User: A methionine sits in a loop of my target, a histidine phosphatase family protein, with several glutamates nearby. How does this 92-residue minibinder sit against it?

Target: MGEIILVRHGQANSGAQDEESYDKLSDLGHQQAKWLGAYFAKRENSFDRVISGNLRRHRETAAGLGYADPGIDPRLNEMDYFNLGRALEEVHGVPFPGPDEFADHVPQVMEAWHRAEIMGVETFQSFEDRVIGVLQEAAAPGVRVLCVTSGGVIGMIIRHLLALDPTRMAHILLPIMNTSVHRVHVTPRGPILAGYNAIPHLDHADRAHAVTHY

Starting binder: SREEYRRLREEGIRHIKQAAHRYVALIKRPGVTEEEAEEALRMLIRVYRRARRFVRLVRKAERTGDDSLMPEILRLRRAYLEALEELLRARQ

Predicted starting complex, target first:
């Protein structure tokens, strides 16, 4: 039986106001990745392939896991949420959100994007196609693939596996934690979701401060 | 009137959706090359950039009642429709 393990990148520069400034791990993000790497080395140290998006936060997370030279696949890169938010504001008048407003904003973006009323830098269909393309390529019998990526990509995969509408896709991706682990089992009947949003490396009383979101 | 501005805004959104659907159709054809897909994307981006400026300005006119914006609105409409025609006629 094959398996695809999806890891969301560690905590990034969460106070940033643009993608370039955001795209690096915080000190805590590096620590989160190292803890997950130690967890994997002890319990799951046999991956046939390790691939990462090419964003800095993806590559830094993979390095923290112990993989300094993963395969790079840009199809694992996150959606350009800043561009989508600007598009939603211009087309529908929805203000770009502050930090406390993303939970209400993300469903609106997913719905408008899915309806093709906004596109940012790519269509919803193009994002879906590139993400599902990675899932299909990685889904091989007897092969264990580790993917380092982002919450939006993981949410799209789960949407595909569970046939979720865009609002439910938003609901599933919003709580995804930094360095959380998600598992897809490759069965003869297709890929199935077997694990979601797990943080075994952080499930300690003295690591509660390292449970971070967004 | 506000009804006229609403109709123009909704028209712009319909055309944005039409452009996106046309683009998907172009890139999903069997045998499409990477260069053809990039060209289709450039055409879509041109429609989208022009149409979102049009929609934004119509929304401003609708909100404020400022009819002096109509000449610019009509100019933006012509510009995005020209780009849309180009995309719709690209490759059979």
């Amino acid at each position: 039986m094959g398996e695809i393990i999806l890891v969301r990148h560690g905590q990034a520069n969460s106070g940033a106001q643009d993608e370039e400034s955001y795209d690096k791990l915080s000190d805590l993000g590096h620590q989160q990745a190292k803890w997950l790497g130690a967890y994997f080395a002890k319990r799951e140290n046999s991956f046939d392939r390790v691939i990462s998006g090419n964003l800095r936060r993806h590559r830094e997370t993979a390095a923290g896991l112990g993989y300094a030279d993963p395969g790079i696949d840009p199809r694992l890169n996150e959606m350009d949420y800043f561009n989508l938010g600007r598009a939603l504001e211009e087309v529908h008048g929805v203000p770009f959100p502050g930090p406390d407003e993303f939970a209400d904003h993300v469903p609106q973006v997913m719905e408008a994007w899915h309806r093709a009323e906004i596109m940012g830098v790519e269509t919803f269909q193009s994002f879906e196609d590139r993400v599902i393309g990675v899932l299909q390529e990685a889904a091989a019998p007897g092969v264990r693939v580790l993917c380092v990526t982002s919450g939006g990509v993981i949410g799209m995969i789960i949407r595909h596996l569970l046939a979720l509408d865009p609002t439910r896709m938003a609901h599933i991706l919003l709580p995804i934690m930094n360095t959380s682990v998600h598992r897809v089992h490759v069965t003869p009947r297709g890929p199935i979701l077997a694990g979601y949003n797990a943080i075994p490396h952080l499930d300690h009383a003295d690591r509660a401060h390292a449970v971070t979101h967004y | 009137s506000r009804e006229e501005y609403r109709r123009l805004r909704e028209e712009g959104i319909r055309h944005i959706k039409q452009a996106a659907h046309r683009y998907v159709a172009l890139i999903k054809r069997p045998g499409v090359t990477e260069e053809e897909a990039e060209e289709a994307l450039r055409m879509l981006i041109r429609v989208y950039r022009r149409a979102r400026r049009f929609v934004r300005l119509v929304r401003k006119a609708e909100r404020t009642g400022d009819d002096s914006l109509m000449p610019e609105i009509l100019r933006l409409r012509r510009a995005y429709l020209e780009a849309l025609e180009e995309l719709l006629r690209a490759r059979q």

Advisor: Binder helix 1 runs past target E117, T123 and D129, while helix 2 meets target E90, V91 and that methionine, M119. All structures and effects here are computed predictions, untested by experiment. Each variant edits the binder and is compared with the reference, the best design so far.

User: How would V24L+Y48F change the interaction with the target?

Advisor: It would weaken it greatly, by prediction. In the reference, helix 1's V24 rests against target Q125, and helix 2's Y48 against target I118 and M119. The variant adds bulk at one site, removes a hydroxyl at the other and has no reliable placement. Either edit could be responsible.

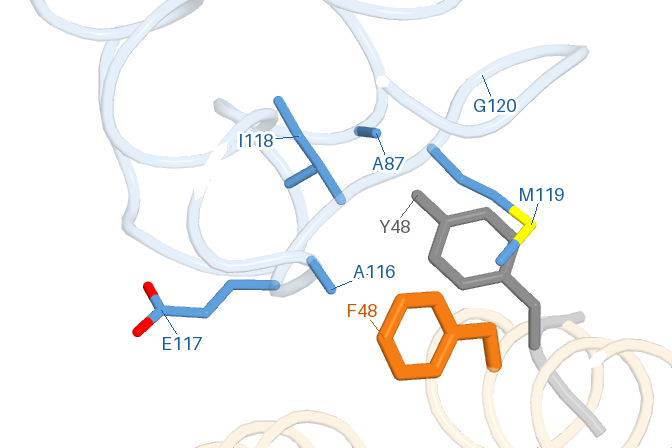
Y48F near target I118 and M119, with the old side chain gray, the new one orange and target residues blue. In every panel, a dashed line is a polar contact in that particular model; the discussion ignores those that don't recur across predictions.

User: What's I16Y+Y23L+I45L likely to do to binding?

Advisor: Likely diminish it sharply in the model. Binder I16 and Y23 lie against target E117 and T123 respectively, while I45 only grazes target M119. Reshaping all three may spoil the fit, as no convincing complex emerges.

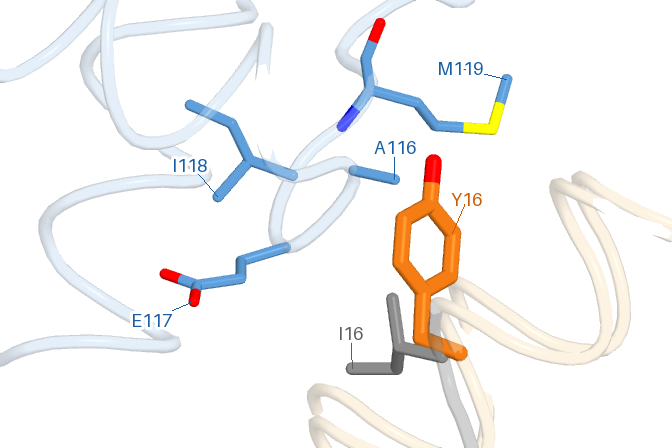
I16Y overlaid on the reference pose, near target E117 and M119.

User: Does the Y48Q+R52W+R56K variant enhance binding?

Advisor: No, predicted binding falls steeply. On helix 2, R52 and R56 both contact target E90, with R52 forming a salt bridge. Tryptophan cannot replace that charge, which may help explain the uncertain docking, though the other edits could contribute.

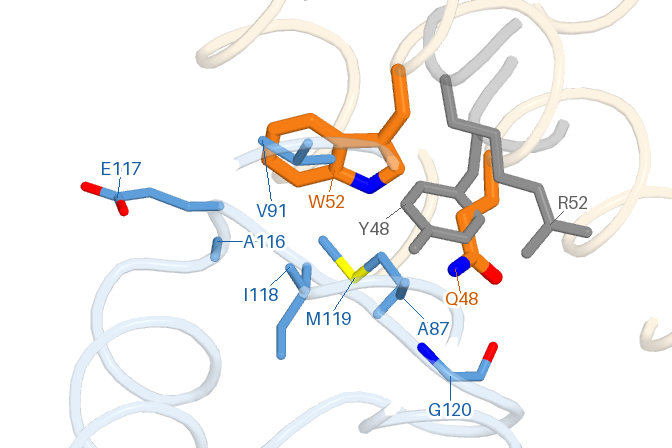
R52W and Y48Q with target A87, V91, I118 and M119.

User: Is binding preserved, improved, or reduced following K17H+H21D?

Advisor: Greatly reduced, the prediction says, with no dependable binding mode. On helix 1, K17 lies along target A116 and E117, and H21 skims A116. The combined shift toward negative charge may be unfavorable beside that glutamate.

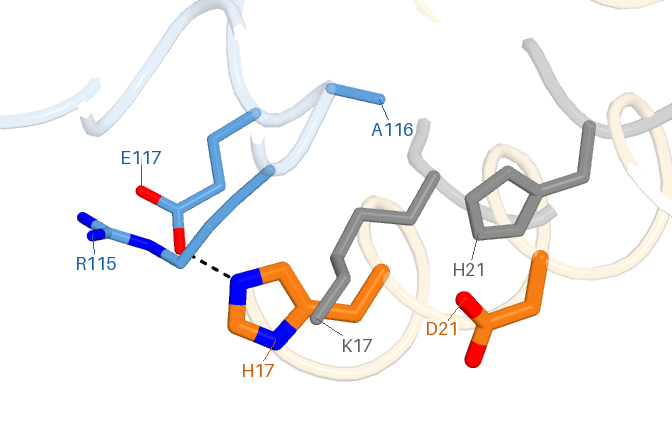
K17H and H21D beside target R115, A116 and E117.

User: How would R52N+R56Y+R59H change the interaction?

Advisor: It would weaken it severely in the model, leaving the binder's placement unclear. Three helix 2 arginines go: R52 and R56, which meet target E90, and R59, which brushes target E90 through G93. Losing so much positive charge, salt bridge included, is a plausible cause.

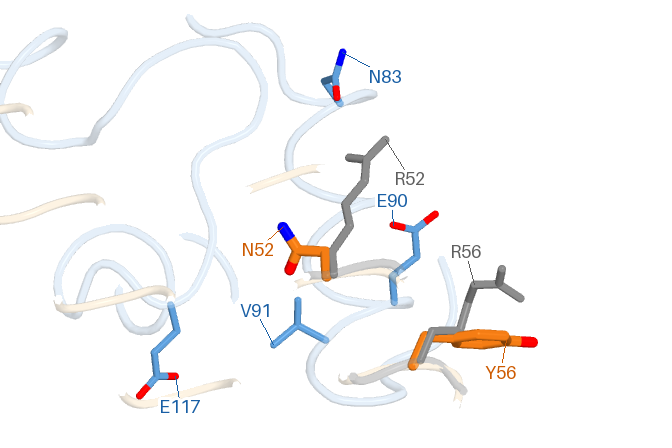
R52N and R56Y overlaid on the reference pose, near target E90 and V91.

User: What's K17R alone likely to do to binding?

Advisor: Likely nothing, by prediction, so the start remains the reference. Arginine keeps the charge and the contacts with target A116 and E117. It adds a hydrogen bond to the backbone of target R115, without evident benefit.

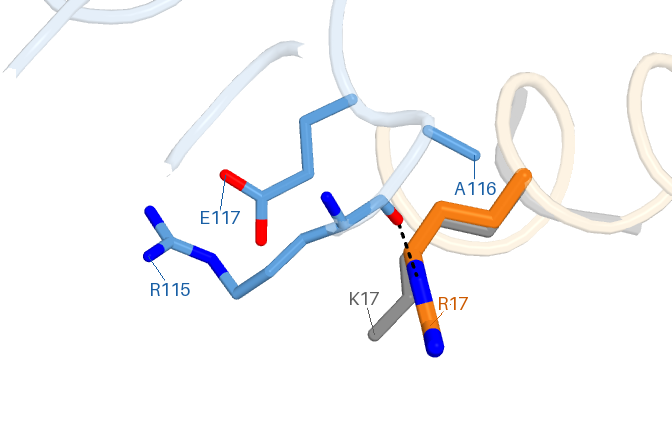
K17R beside target R115, A116 and E117.

User: Does the K17R+I27R variant enhance binding?

Advisor: Yes, it enhances predicted binding, and both edits enter the reference. Binder R17 again bonds to target R115's backbone. Further along helix 1, I27 hardly reaches target S126, whereas R27 hydrogen-bonds to it and forms a salt bridge with target D129. Since K17R alone is neutral, I27R probably supplies the gain by matching this polar, acidic patch.

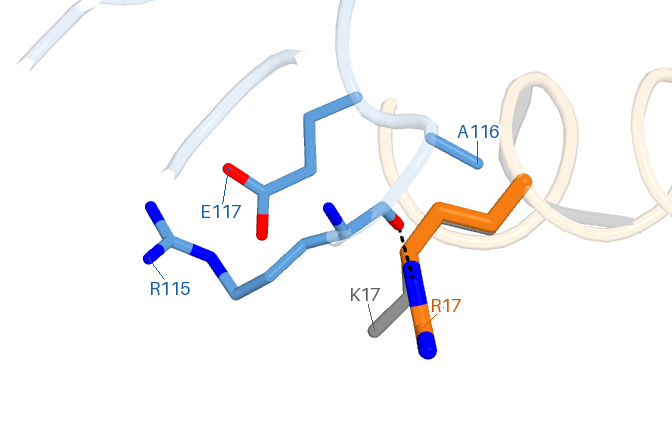
The K17R edit of this pair, with target R115, A116 and E117.

User: Is binding preserved, improved, or reduced following Y23I+R52E+R59K?

Advisor: Much reduced, with no trustworthy modelled pose. In the reference, binder Y23 meets target T123, and binder R59 meets target H92. R52E turns the salt-bridge partner of target E90 into a like charge, so repulsion is a reasonable suspect, though the edit isn't isolated.

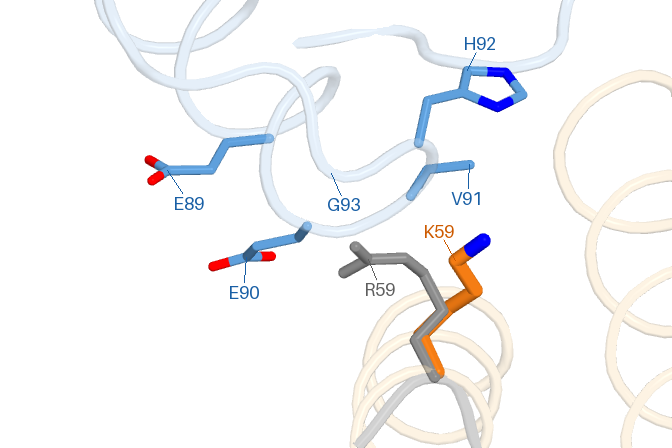
R59K overlaid on the reference pose, near target E89 through G93.

User: How would Y48N change the interaction?

Advisor: It would strengthen it greatly, by prediction, and N48 joins the reference. The tyrosine contacts target I118 and M119 and hydrogen-bonds to M119's backbone. Asparagine simply rests against M119, while binder R52 gains a contact with target A87. Perhaps the smaller side chain lets helix 2 settle more comfortably.

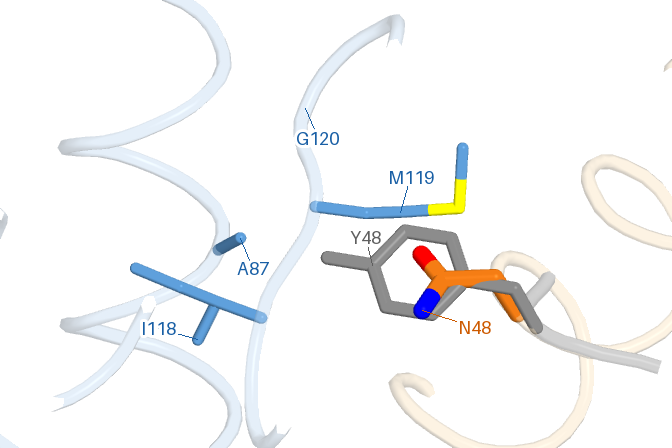
Y48N with target A87, I118, M119 and G120.

User: What's R27P+N48D likely to do to binding?

Advisor: Likely diminish it sharply in the model. Binder R27 only grazes target S126 in this reference, and proline makes no lasting contact; D48 still meets target M119. The binder shifts, gaining contacts with target V91, H92 and M119, but its I13 and I16 leave target E117, and its R17 loses the bond to R115. Proline may distort helix 1, or aspartate may suit this acidic surface poorly.

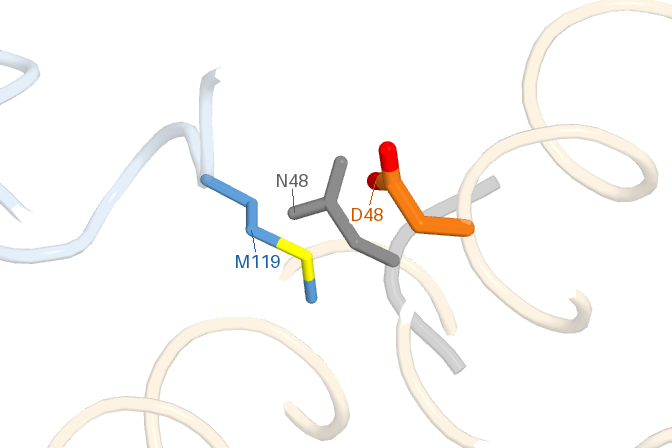
N48D beside target M119.

User: Does the R17K+V24D+R29E variant enhance binding?

Advisor: Yes, computed binding improves, and all three edits carry forward. Binder K17 gives up the bond to target R115, and loop position 29 has no consistent contact before or after. D24 keeps valine's contact with target Q125 and adds a hydrogen bond to target T123. That polar pairing is an appealing explanation, but no variant tests it alone.

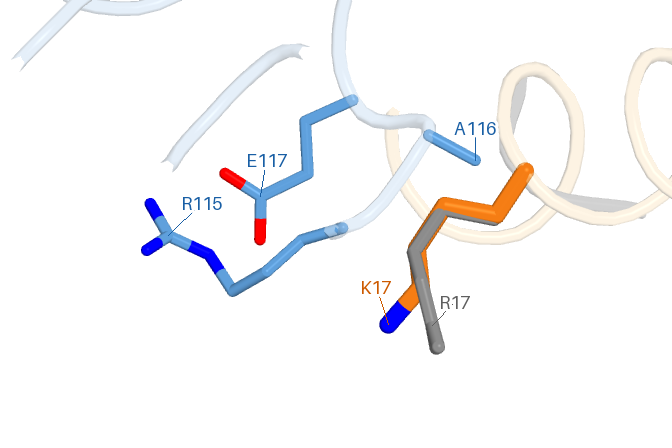
R17K beside target R115, A116 and E117.

User: Is binding preserved, improved, or reduced following K17R+N48S+R56M?

Advisor: Preserved, by prediction, so the reference stands. Binder R17 regains the backbone bond to target R115, S48 still touches target M119, and M56 lies against target E90 as arginine does. This suggests that position 48 accepts another small polar residue and that 56 can do without its charge.

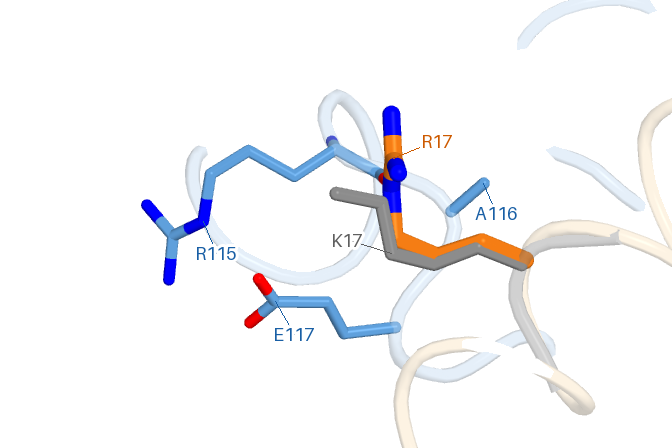
The K17R edit of this trio, with target R115, A116 and E117.

User: How would K17E+R52A+R59E change the interaction?

Advisor: It would weaken it drastically in the model, with no credible docking. Alanine removes binder R52's contact with target A87 and its salt bridge to E90. The new glutamates at 17 and 59 would also face target E117 and the E89–E90 pair, probably adding repulsion.

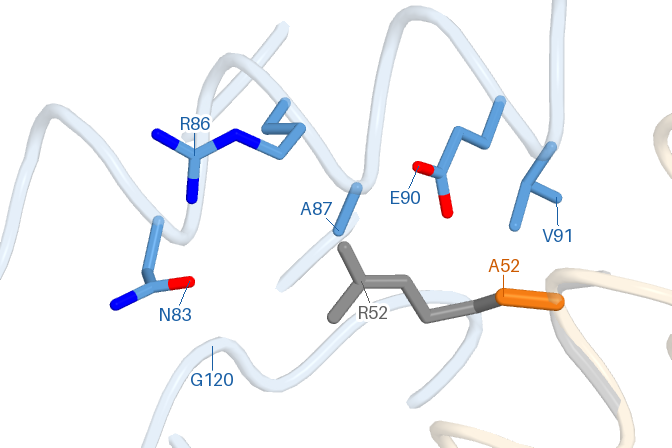
R52A overlaid on the reference pose, near target A87, E90 and V91.

User: What's L8F+F54H+M70R likely to do to binding?

Advisor: Likely nothing, as modelled, and the edits aren't kept. These positions, on binder helices 1, 2 and 3 respectively, make no persistent target contact in either design. Binder R59 picks up hydrogen bonds to the backbone of target E89 and E90, with no apparent payoff.

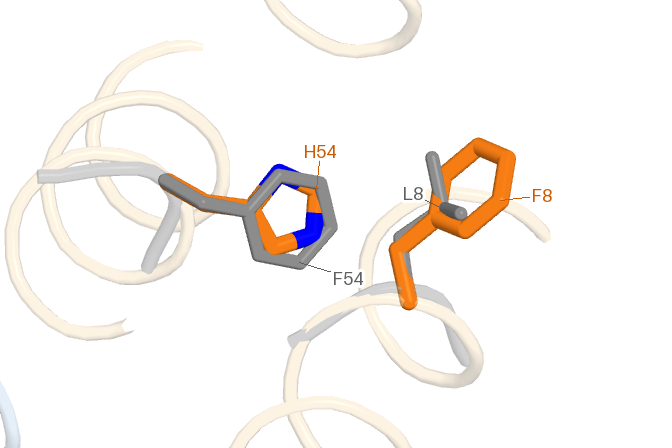
L8F and F54H, with no target residue close enough to draw.

User: Does the K17A variant enhance binding?

Advisor: No, predicted binding is essentially unaltered, and the reference keeps K17. Alanine loses the contact with target E117 but stays against A116, forming a backbone-to-backbone hydrogen bond there. Binder R59 also bonds to target E90's backbone. A positive charge at 17 therefore seems dispensable.

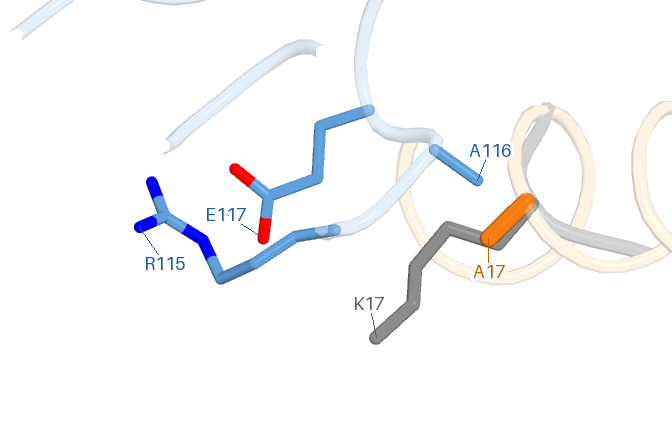
K17A beside target R115, A116 and E117.

User: Is binding preserved, improved, or reduced following I13K+I16R+R56M?

Advisor: Heavily reduced, by prediction, with no well-defined complex. Both helix 1 isoleucines lie against target E117, and I13 also meets target V91. R56M, facing target E90, is tolerated in another combination, so suspicion falls on replacing those branched, nonpolar side chains with long charged ones, even beside a glutamate.

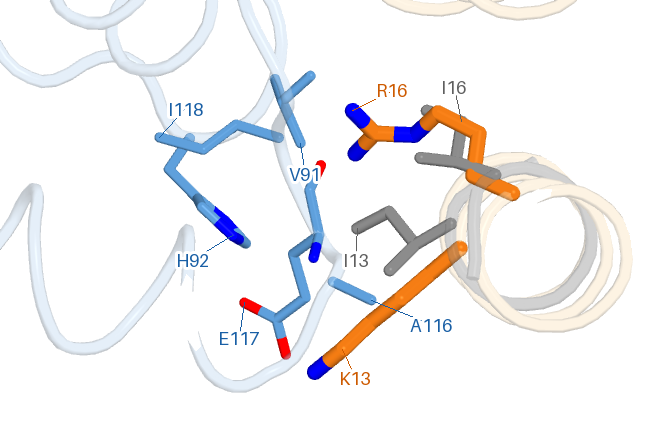
I16R and I13K overlaid on the reference pose, near target V91, H92 and E117.

User: Which design is best overall, and what does this target want?

Advisor: The best carries V24D+I27R+R29E+Y48N and is predicted to bind far better than the start, with a confidently modelled interface.

Final binder: SREEYRRLREEGIRHIKQAAHRYDALRKEPGVTEEEAEEALRMLIRVNRRARRFVRLVRKAERTGDDSLMPEILRLRRAYLEALEELLRARQ

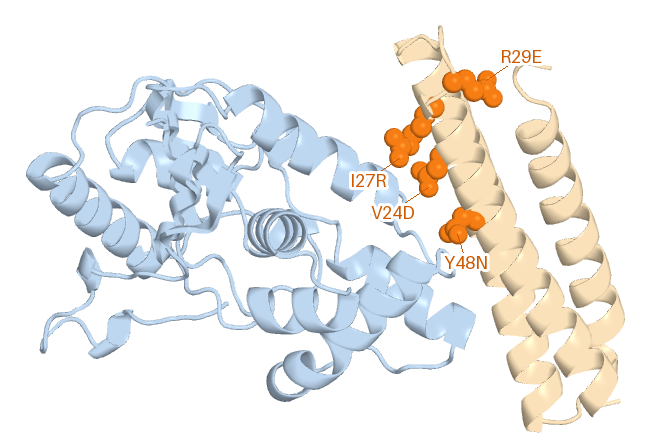
The whole final complex, with the target pale blue, the binder pale orange and side chains that differ from the start as orange spheres.

On binder helix 1, the predictions favor nonpolar I13 and I16 against the target's V91 and E117 patch, with Y23 retained at target T123. They favor a hydrogen-bond acceptor such as D24 near T123, and positive R27 and K28 facing target D129. Position 17 accepts lysine, arginine or alanine.

On helix 2, the clearest preference is a small, neutral polar residue at 48, beside target M119. Binder L44 and V55 provide nonpolar contacts with target M119 and V91, while R52 pairs with target E90; every variant replacing R52 fares much worse, though always alongside other edits. Position 56 appears to take arginine or methionine.

The predictions disfavor combinations that put charges at 13 and 16, acids at 17, 21, 48, 52 or 59, or proline at 27. Those warnings come from grouped edits, so each edit's share of the blame remains uncertain.